The target was prefoldin subunit beta, part of a chaperone that captures unfolded proteins. The site lay on helices near the two ends of its chain, where hydrophobic side chains sat among glutamines and charged residues.

Target sequence: MAENKLPEQQILMQFQAYQEQLQSILLQKENLRMQTLEMEKALEELEASKEKTAFKIVGPIMIKKTVDEIRTEMKERKESYELRVKTLNAAEERVSKKLKEMEDEIRKLVGK

The starting binder was a nanobody, numbered here sequentially rather than by an antibody scheme: EVQLLESGGGLVQPGGSLRLSCAASGRTIRFFPLAWFRQAPGKERELVSEIFFDGRIKYADSVKGRFTISRDNSKNTLYLQMNSLKPEDTAVYYCNAYTIQNGKVEQYWGQGTLVTVSS

All structures and effects on binding were computed, and however reasonable they seem, none was measured. Each step changed the parent, meaning the best design up to that point. Residues belong to the binder unless assigned to the target.

## Step 1: CDR3 position 103

G103→A left predicted binding unchanged. Alanine kept the backbone hydrogen bond to target Q16 and added contact with target Q9 and M13. There was evidently room for a methyl group, but the parent was retained.

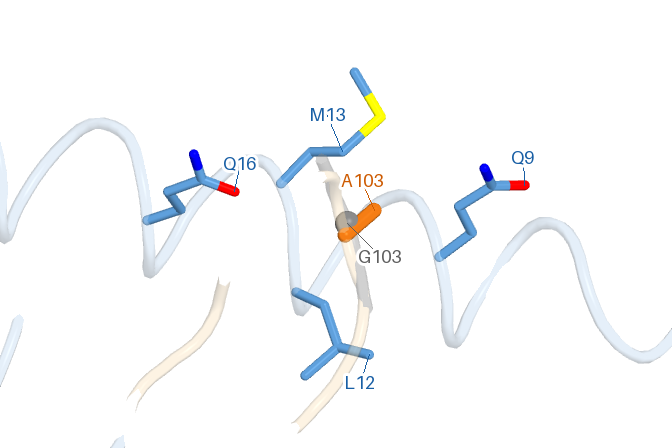
G103→A beside target Q9, L12, M13 and Q16, with the old residue in gray, the new in orange and the target's in blue. These views use one predicted model apiece and draw its polar contacts as dashes; a bond that most other predictions lack is treated as absent in the text.

## Step 2: Positions 30, 98 and 107

With R30→S, Y98→I and Q107→E, predicted affinity decreased sharply. In the parent, R30 formed a salt bridge with target E30, Y98 lay against target I106, R107 and V110, and Q107 hydrogen-bonded to the backbone of target V110. The variant could not be placed reliably, and the responsible change remained unknown.

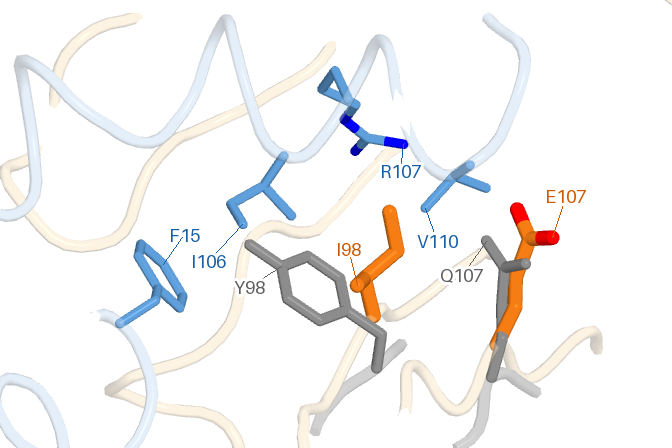
Y98→I and Q107→E with target F15, I106, R107 and V110.

## Step 3: CDR2 position 50

E50→R made the nanobody far less likely to bind, by the model. The glutamate had formed a salt bridge with target R107. No dependable pose emerged, but the reversal presumably replaced attraction with repulsion between two arginines.

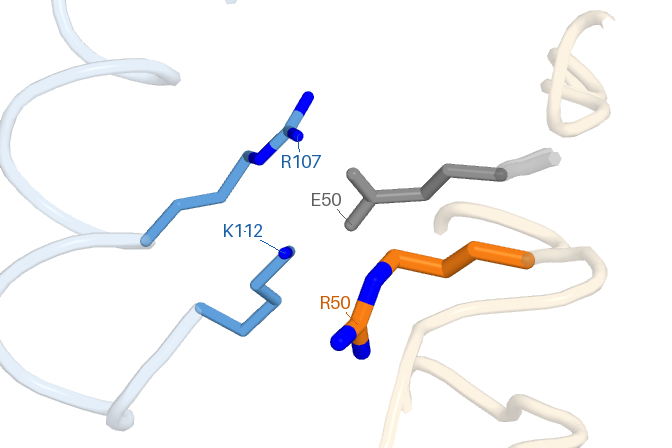
E50→R near target R107 and K112.

## Step 4: CDR3 positions 103 and 105

The pair G103→I and V105→Y underperformed in silico. Glycine had bonded through its backbone to target Q16, and valine had rested against target L12 and V110. Either larger side chain may have crowded the helices, although the pose was too uncertain to tell.

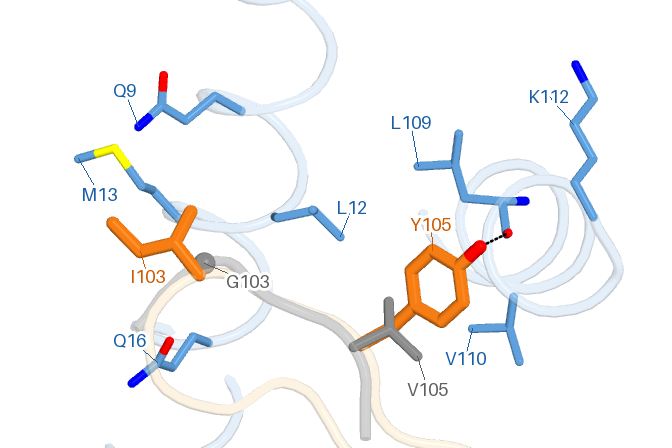
G103→I and V105→Y with target Q9, L12, M13, Q16, L109, V110 and K112.

## Step 5: CDR2 position 58

K58→R made no appreciable difference to predicted affinity. Arginine preserved the salt bridges with target E103 and D104 and added packing against the former, but also approached the positive target R107. These effects may have cancelled, and lysine stayed.

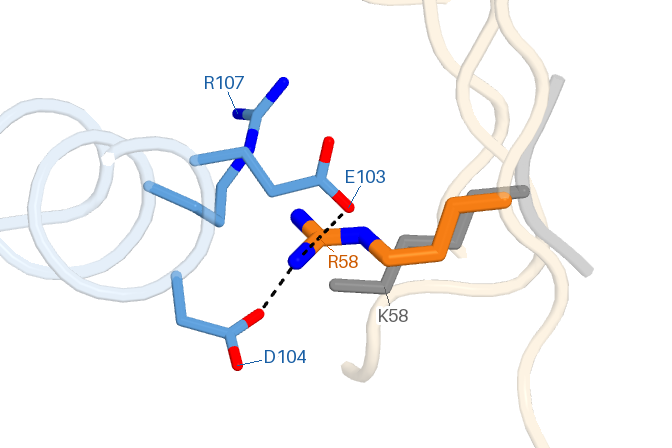
K58→R beside target E103, D104 and R107.

## Step 6: CDR2 position 53

F53→L gave a better predicted binder, which became the parent. Phenylalanine had touched target Q19, L22, Q23 and L26, whereas leucine packed only against target L22. The contacts alone did not explain the gain; a smaller, still hydrophobic side chain may have fitted the helix more comfortably.

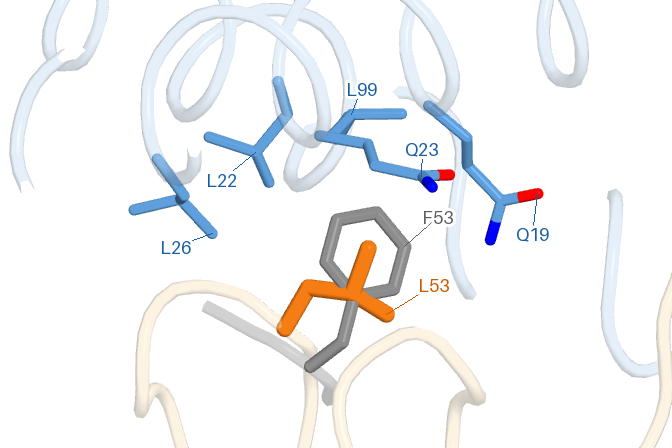
F53→L with target Q19, L22, Q23, L26 and L99.

## Step 7: CDR3 positions 96, 98 and 100

Predicted binding was greatly reduced by N96→T, Y98→F and I100→M together. N96 had hydrogen-bonded to target R107, Y98 had covered target I106, R107 and V110, and I100 had packed against target L12, F15 and Q16. Although chemically modest, the changes left no trustworthy pose, and their effects could not be separated.

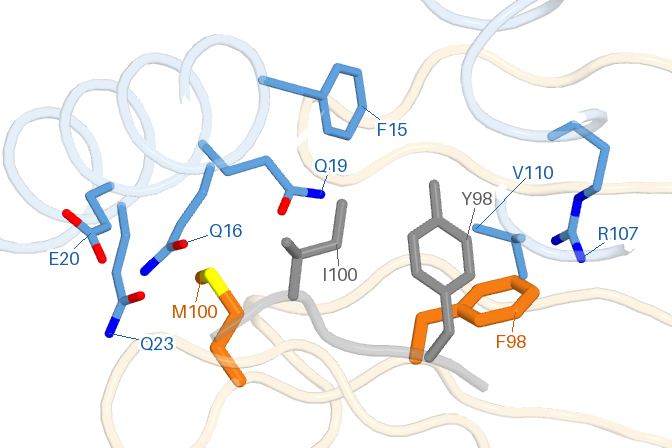
I100→M and Y98→F, laid onto the parent's pose, near target F15, Q16, Q19, R107 and V110.

## Step 8: CDR2 positions 50 and 53

Combining E50→Y with L53→T produced a much poorer predicted binder, whose placement was uncertain. Tyrosine could not supply the salt bridge to target R107, and threonine offered target L22 less hydrophobic surface. The result agreed with step 3 in suggesting a need for the acid, though threonine may have contributed.

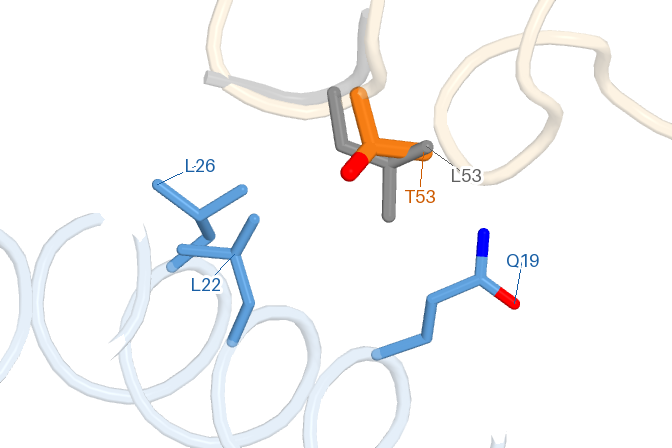
L53→T, laid onto the parent's pose, beside target Q19, L22 and L26.

## Step 9: CDR3 positions 98 and 105

After Y98→F and V105→F, predicted affinity decreased steeply. F98 still met target I106 and V110 but left target R107, while F105 added target L109 to the valine's contacts. Framework F37 and N96 also lost target R107, and K58 lost its salt bridge to target D104. Extra hydrophobic contact apparently failed to offset this disturbance around the arginine.

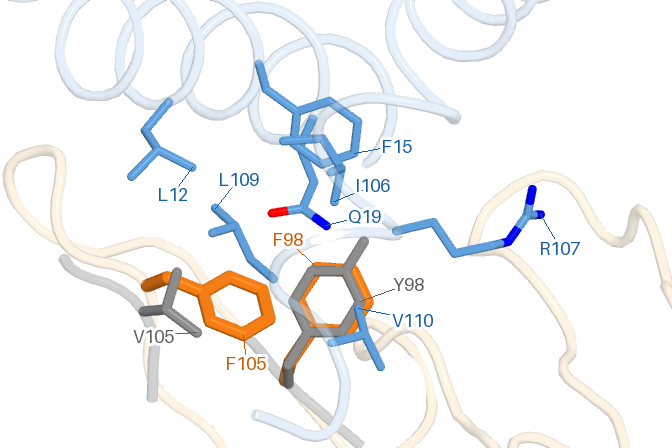
Y98→F and V105→F among target L12, F15, I106, R107, L109 and V110.

## Step 10: CDR3 position 100

I100→N reduced predicted binding. Isoleucine had packed against target L12, F15 and Q16, with a backbone hydrogen bond to the last. Asparagine engaged only target L12, touching it and bonding to its backbone. A polar amide was probably a poor substitute on this largely hydrophobic patch.

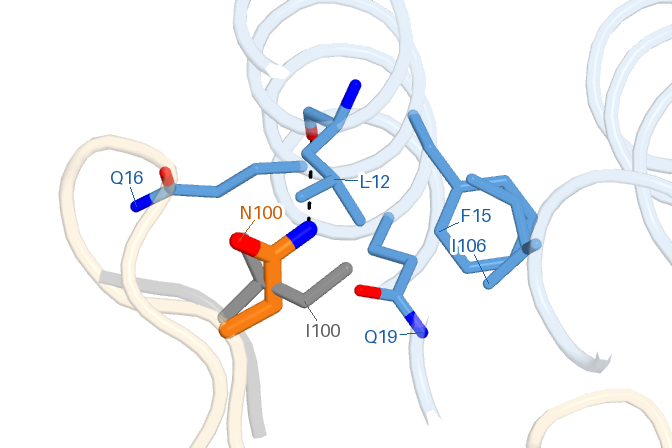
I100→N with target L12, F15, Q16, Q19 and I106.

## Step 11: Positions 30 and 54

R30→Y with D54→G performed about as well as the parent in silico and was not kept. Tyrosine made no stable contact in place of the salt bridge to target E30. Glycine gave up the hydrogen bond to target S96 and only grazed target L22 and L26. Neither lost bond seemed essential, although new contacts, including L53 with target L26, may have compensated.

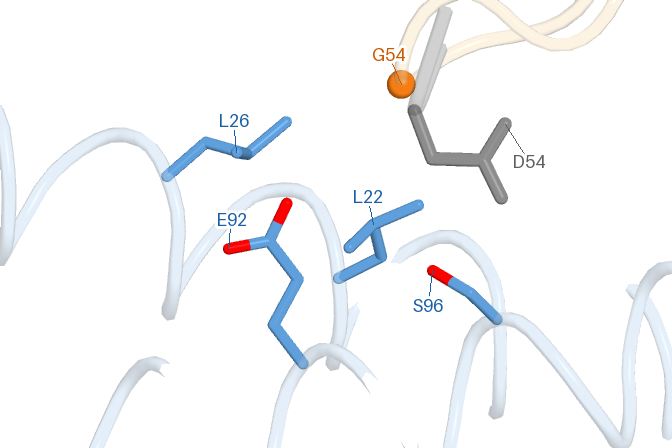
D54→G near target L22, L26, E92 and S96.

## Step 12: Positions 33 and 103

P33→N and G103→A improved predicted binding, and both were carried forward. In CDR1, proline had only brushed target Q19, and asparagine lay just as lightly against target F15 and Q19. Alanine firmed up glycine's marginal contacts, packing against target M13 and bonding through its backbone to target Q16.

T99 and the I100 backbone gained hydrogen bonds to target Q19, while N96 lost its bond to target R107. Since alanine alone had been neutral in an earlier parent, N33 or the combination may have helped CDR3 settle.

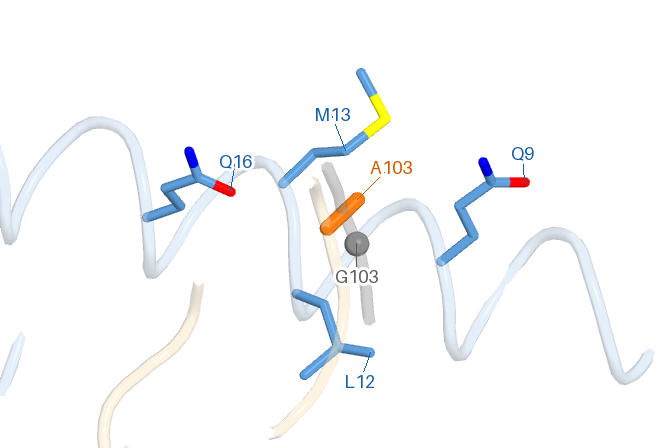
G103→A against target Q9, L12, M13 and Q16.

## Step 13: CDR2 positions 52 and 58

With F52→L and K58→D, the design was less likely to bind, by the model. Leucine maintained the packing against target E103. Aspartate, however, lost the salt bridges to target E103 and D104, and both it and E50 now lay near target E103. Repulsion among these acids was a plausible cause, though the leucine could not be excluded.

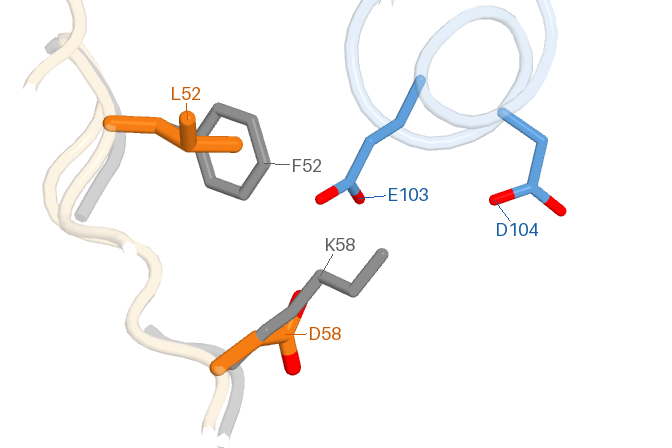
K58→D and F52→L facing target E103 and D104.

## Step 14: Positions 54, 98 and 104

The variant carrying D54→S, Y98→W and K104→S outperformed the parent in silico and replaced it. Aspartate had contacted target L22 and S96; serine lay against target S96, L99 and K100 and hydrogen-bonded to target E103. Tryptophan kept target I106 and V110 and exchanged target R107 for F15, thus spanning both helices. Position 104 remained peripheral, just reaching target L12.

R56 gained a salt bridge to target D104, K58 lost its bridge to target E103, and N96 regained target R107. Both the broader ring and the removal of an acid near an acidic patch could have helped, but neither was tested alone.

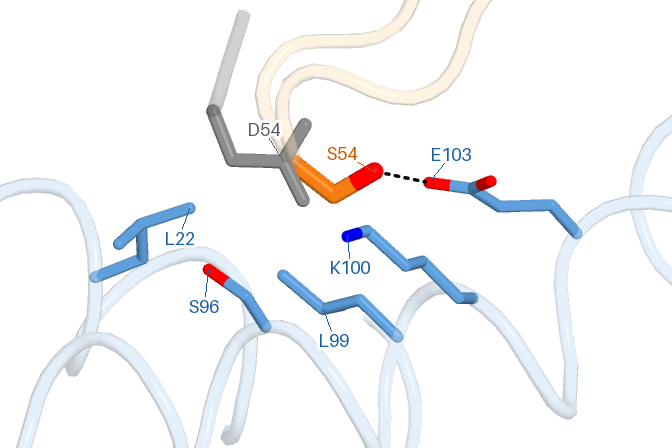
D54→S among target L22, S96, L99, K100 and E103.

## Step 15: CDR3 position 99

T99→Y decreased predicted affinity. Threonine had hydrogen-bonded to target Q19, which tyrosine scarcely reached. F37 and N96 also lost target R107, despite new contacts elsewhere. The short hydroxyl side chain probably suited this position better than a long aromatic one.

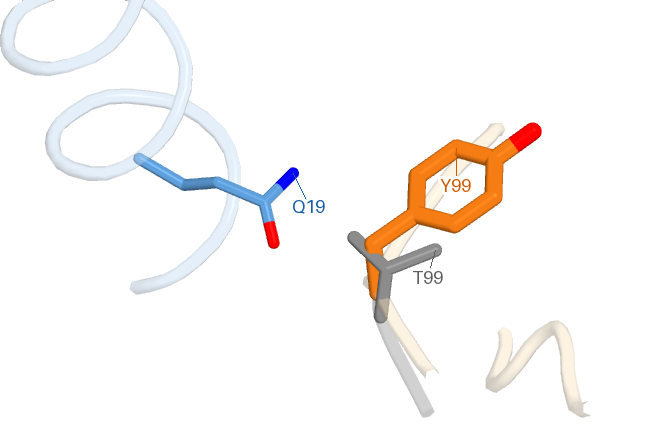
T99→Y beside target Q19.

## Step 16: CDR2 positions 52 and 56

F52→L with R56→P yielded a poorer predicted binder. Leucine again kept contact with target E103. Proline still touched target K100 but forfeited the salt bridges to target E103 and D104, and S54 lost its packing against target L99 and K100. Lost charge and a constrained backbone were plausible causes, although F52→L was shared with step 13 and never isolated.

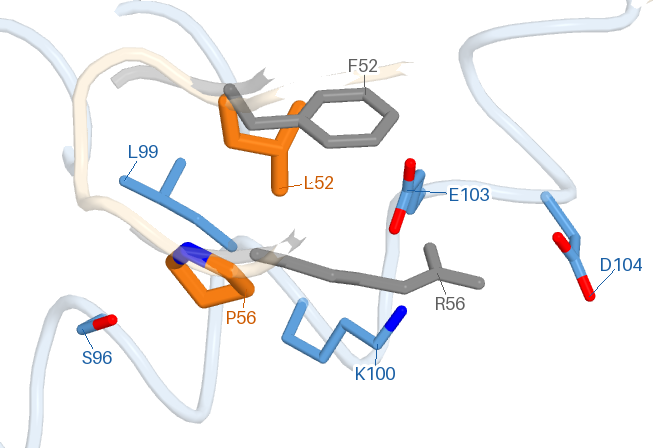
R56→P and F52→L with target S96, L99, K100, E103 and D104.

## The resulting design and the target's preferences

The best design came from step 14 and carried P33→N, F53→L, D54→S, Y98→W, G103→A and K104→S. It was a far better predicted binder than the start, with a confidently modelled interface.

Final sequence: EVQLLESGGGLVQPGGSLRLSCAASGRTIRFFNLAWFRQAPGKERELVSEIFLSGRIKYADSVKGRFTISRDNSKNTLYLQMNSLKPEDTAVYYCNAWTIQNASVEQYWGQGTLVTVSS

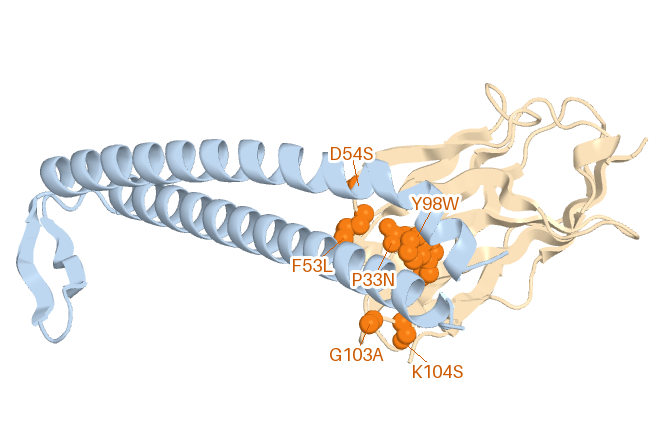
The final complex, with the target in pale blue, the binder in pale orange and side chains differing from the start as orange spheres.

The predictions favored complementary charges along CDR2: an acid at binder position 50 for target R107, and basic residues at 56 and 58 for target E103 and D104. On the target's hydrophobic surface of L12, F15, I106 and V110, they favored isoleucine at 100, valine at 105 and a large aromatic at 98, where tryptophan featured in the best combination. Leucine was preferred to phenylalanine at 53, against target L22. Small residues at 54, 99 and 103 accompanied hydrogen bonds to target E103, Q19 and Q16, respectively, the last through the backbone.

The predictions disfavored like charges across the interface, asparagine at 100 and tyrosine at 99. Bulky residues at 103 and 105, and phenylalanine at 98, also fared poorly, though only combinations were tried.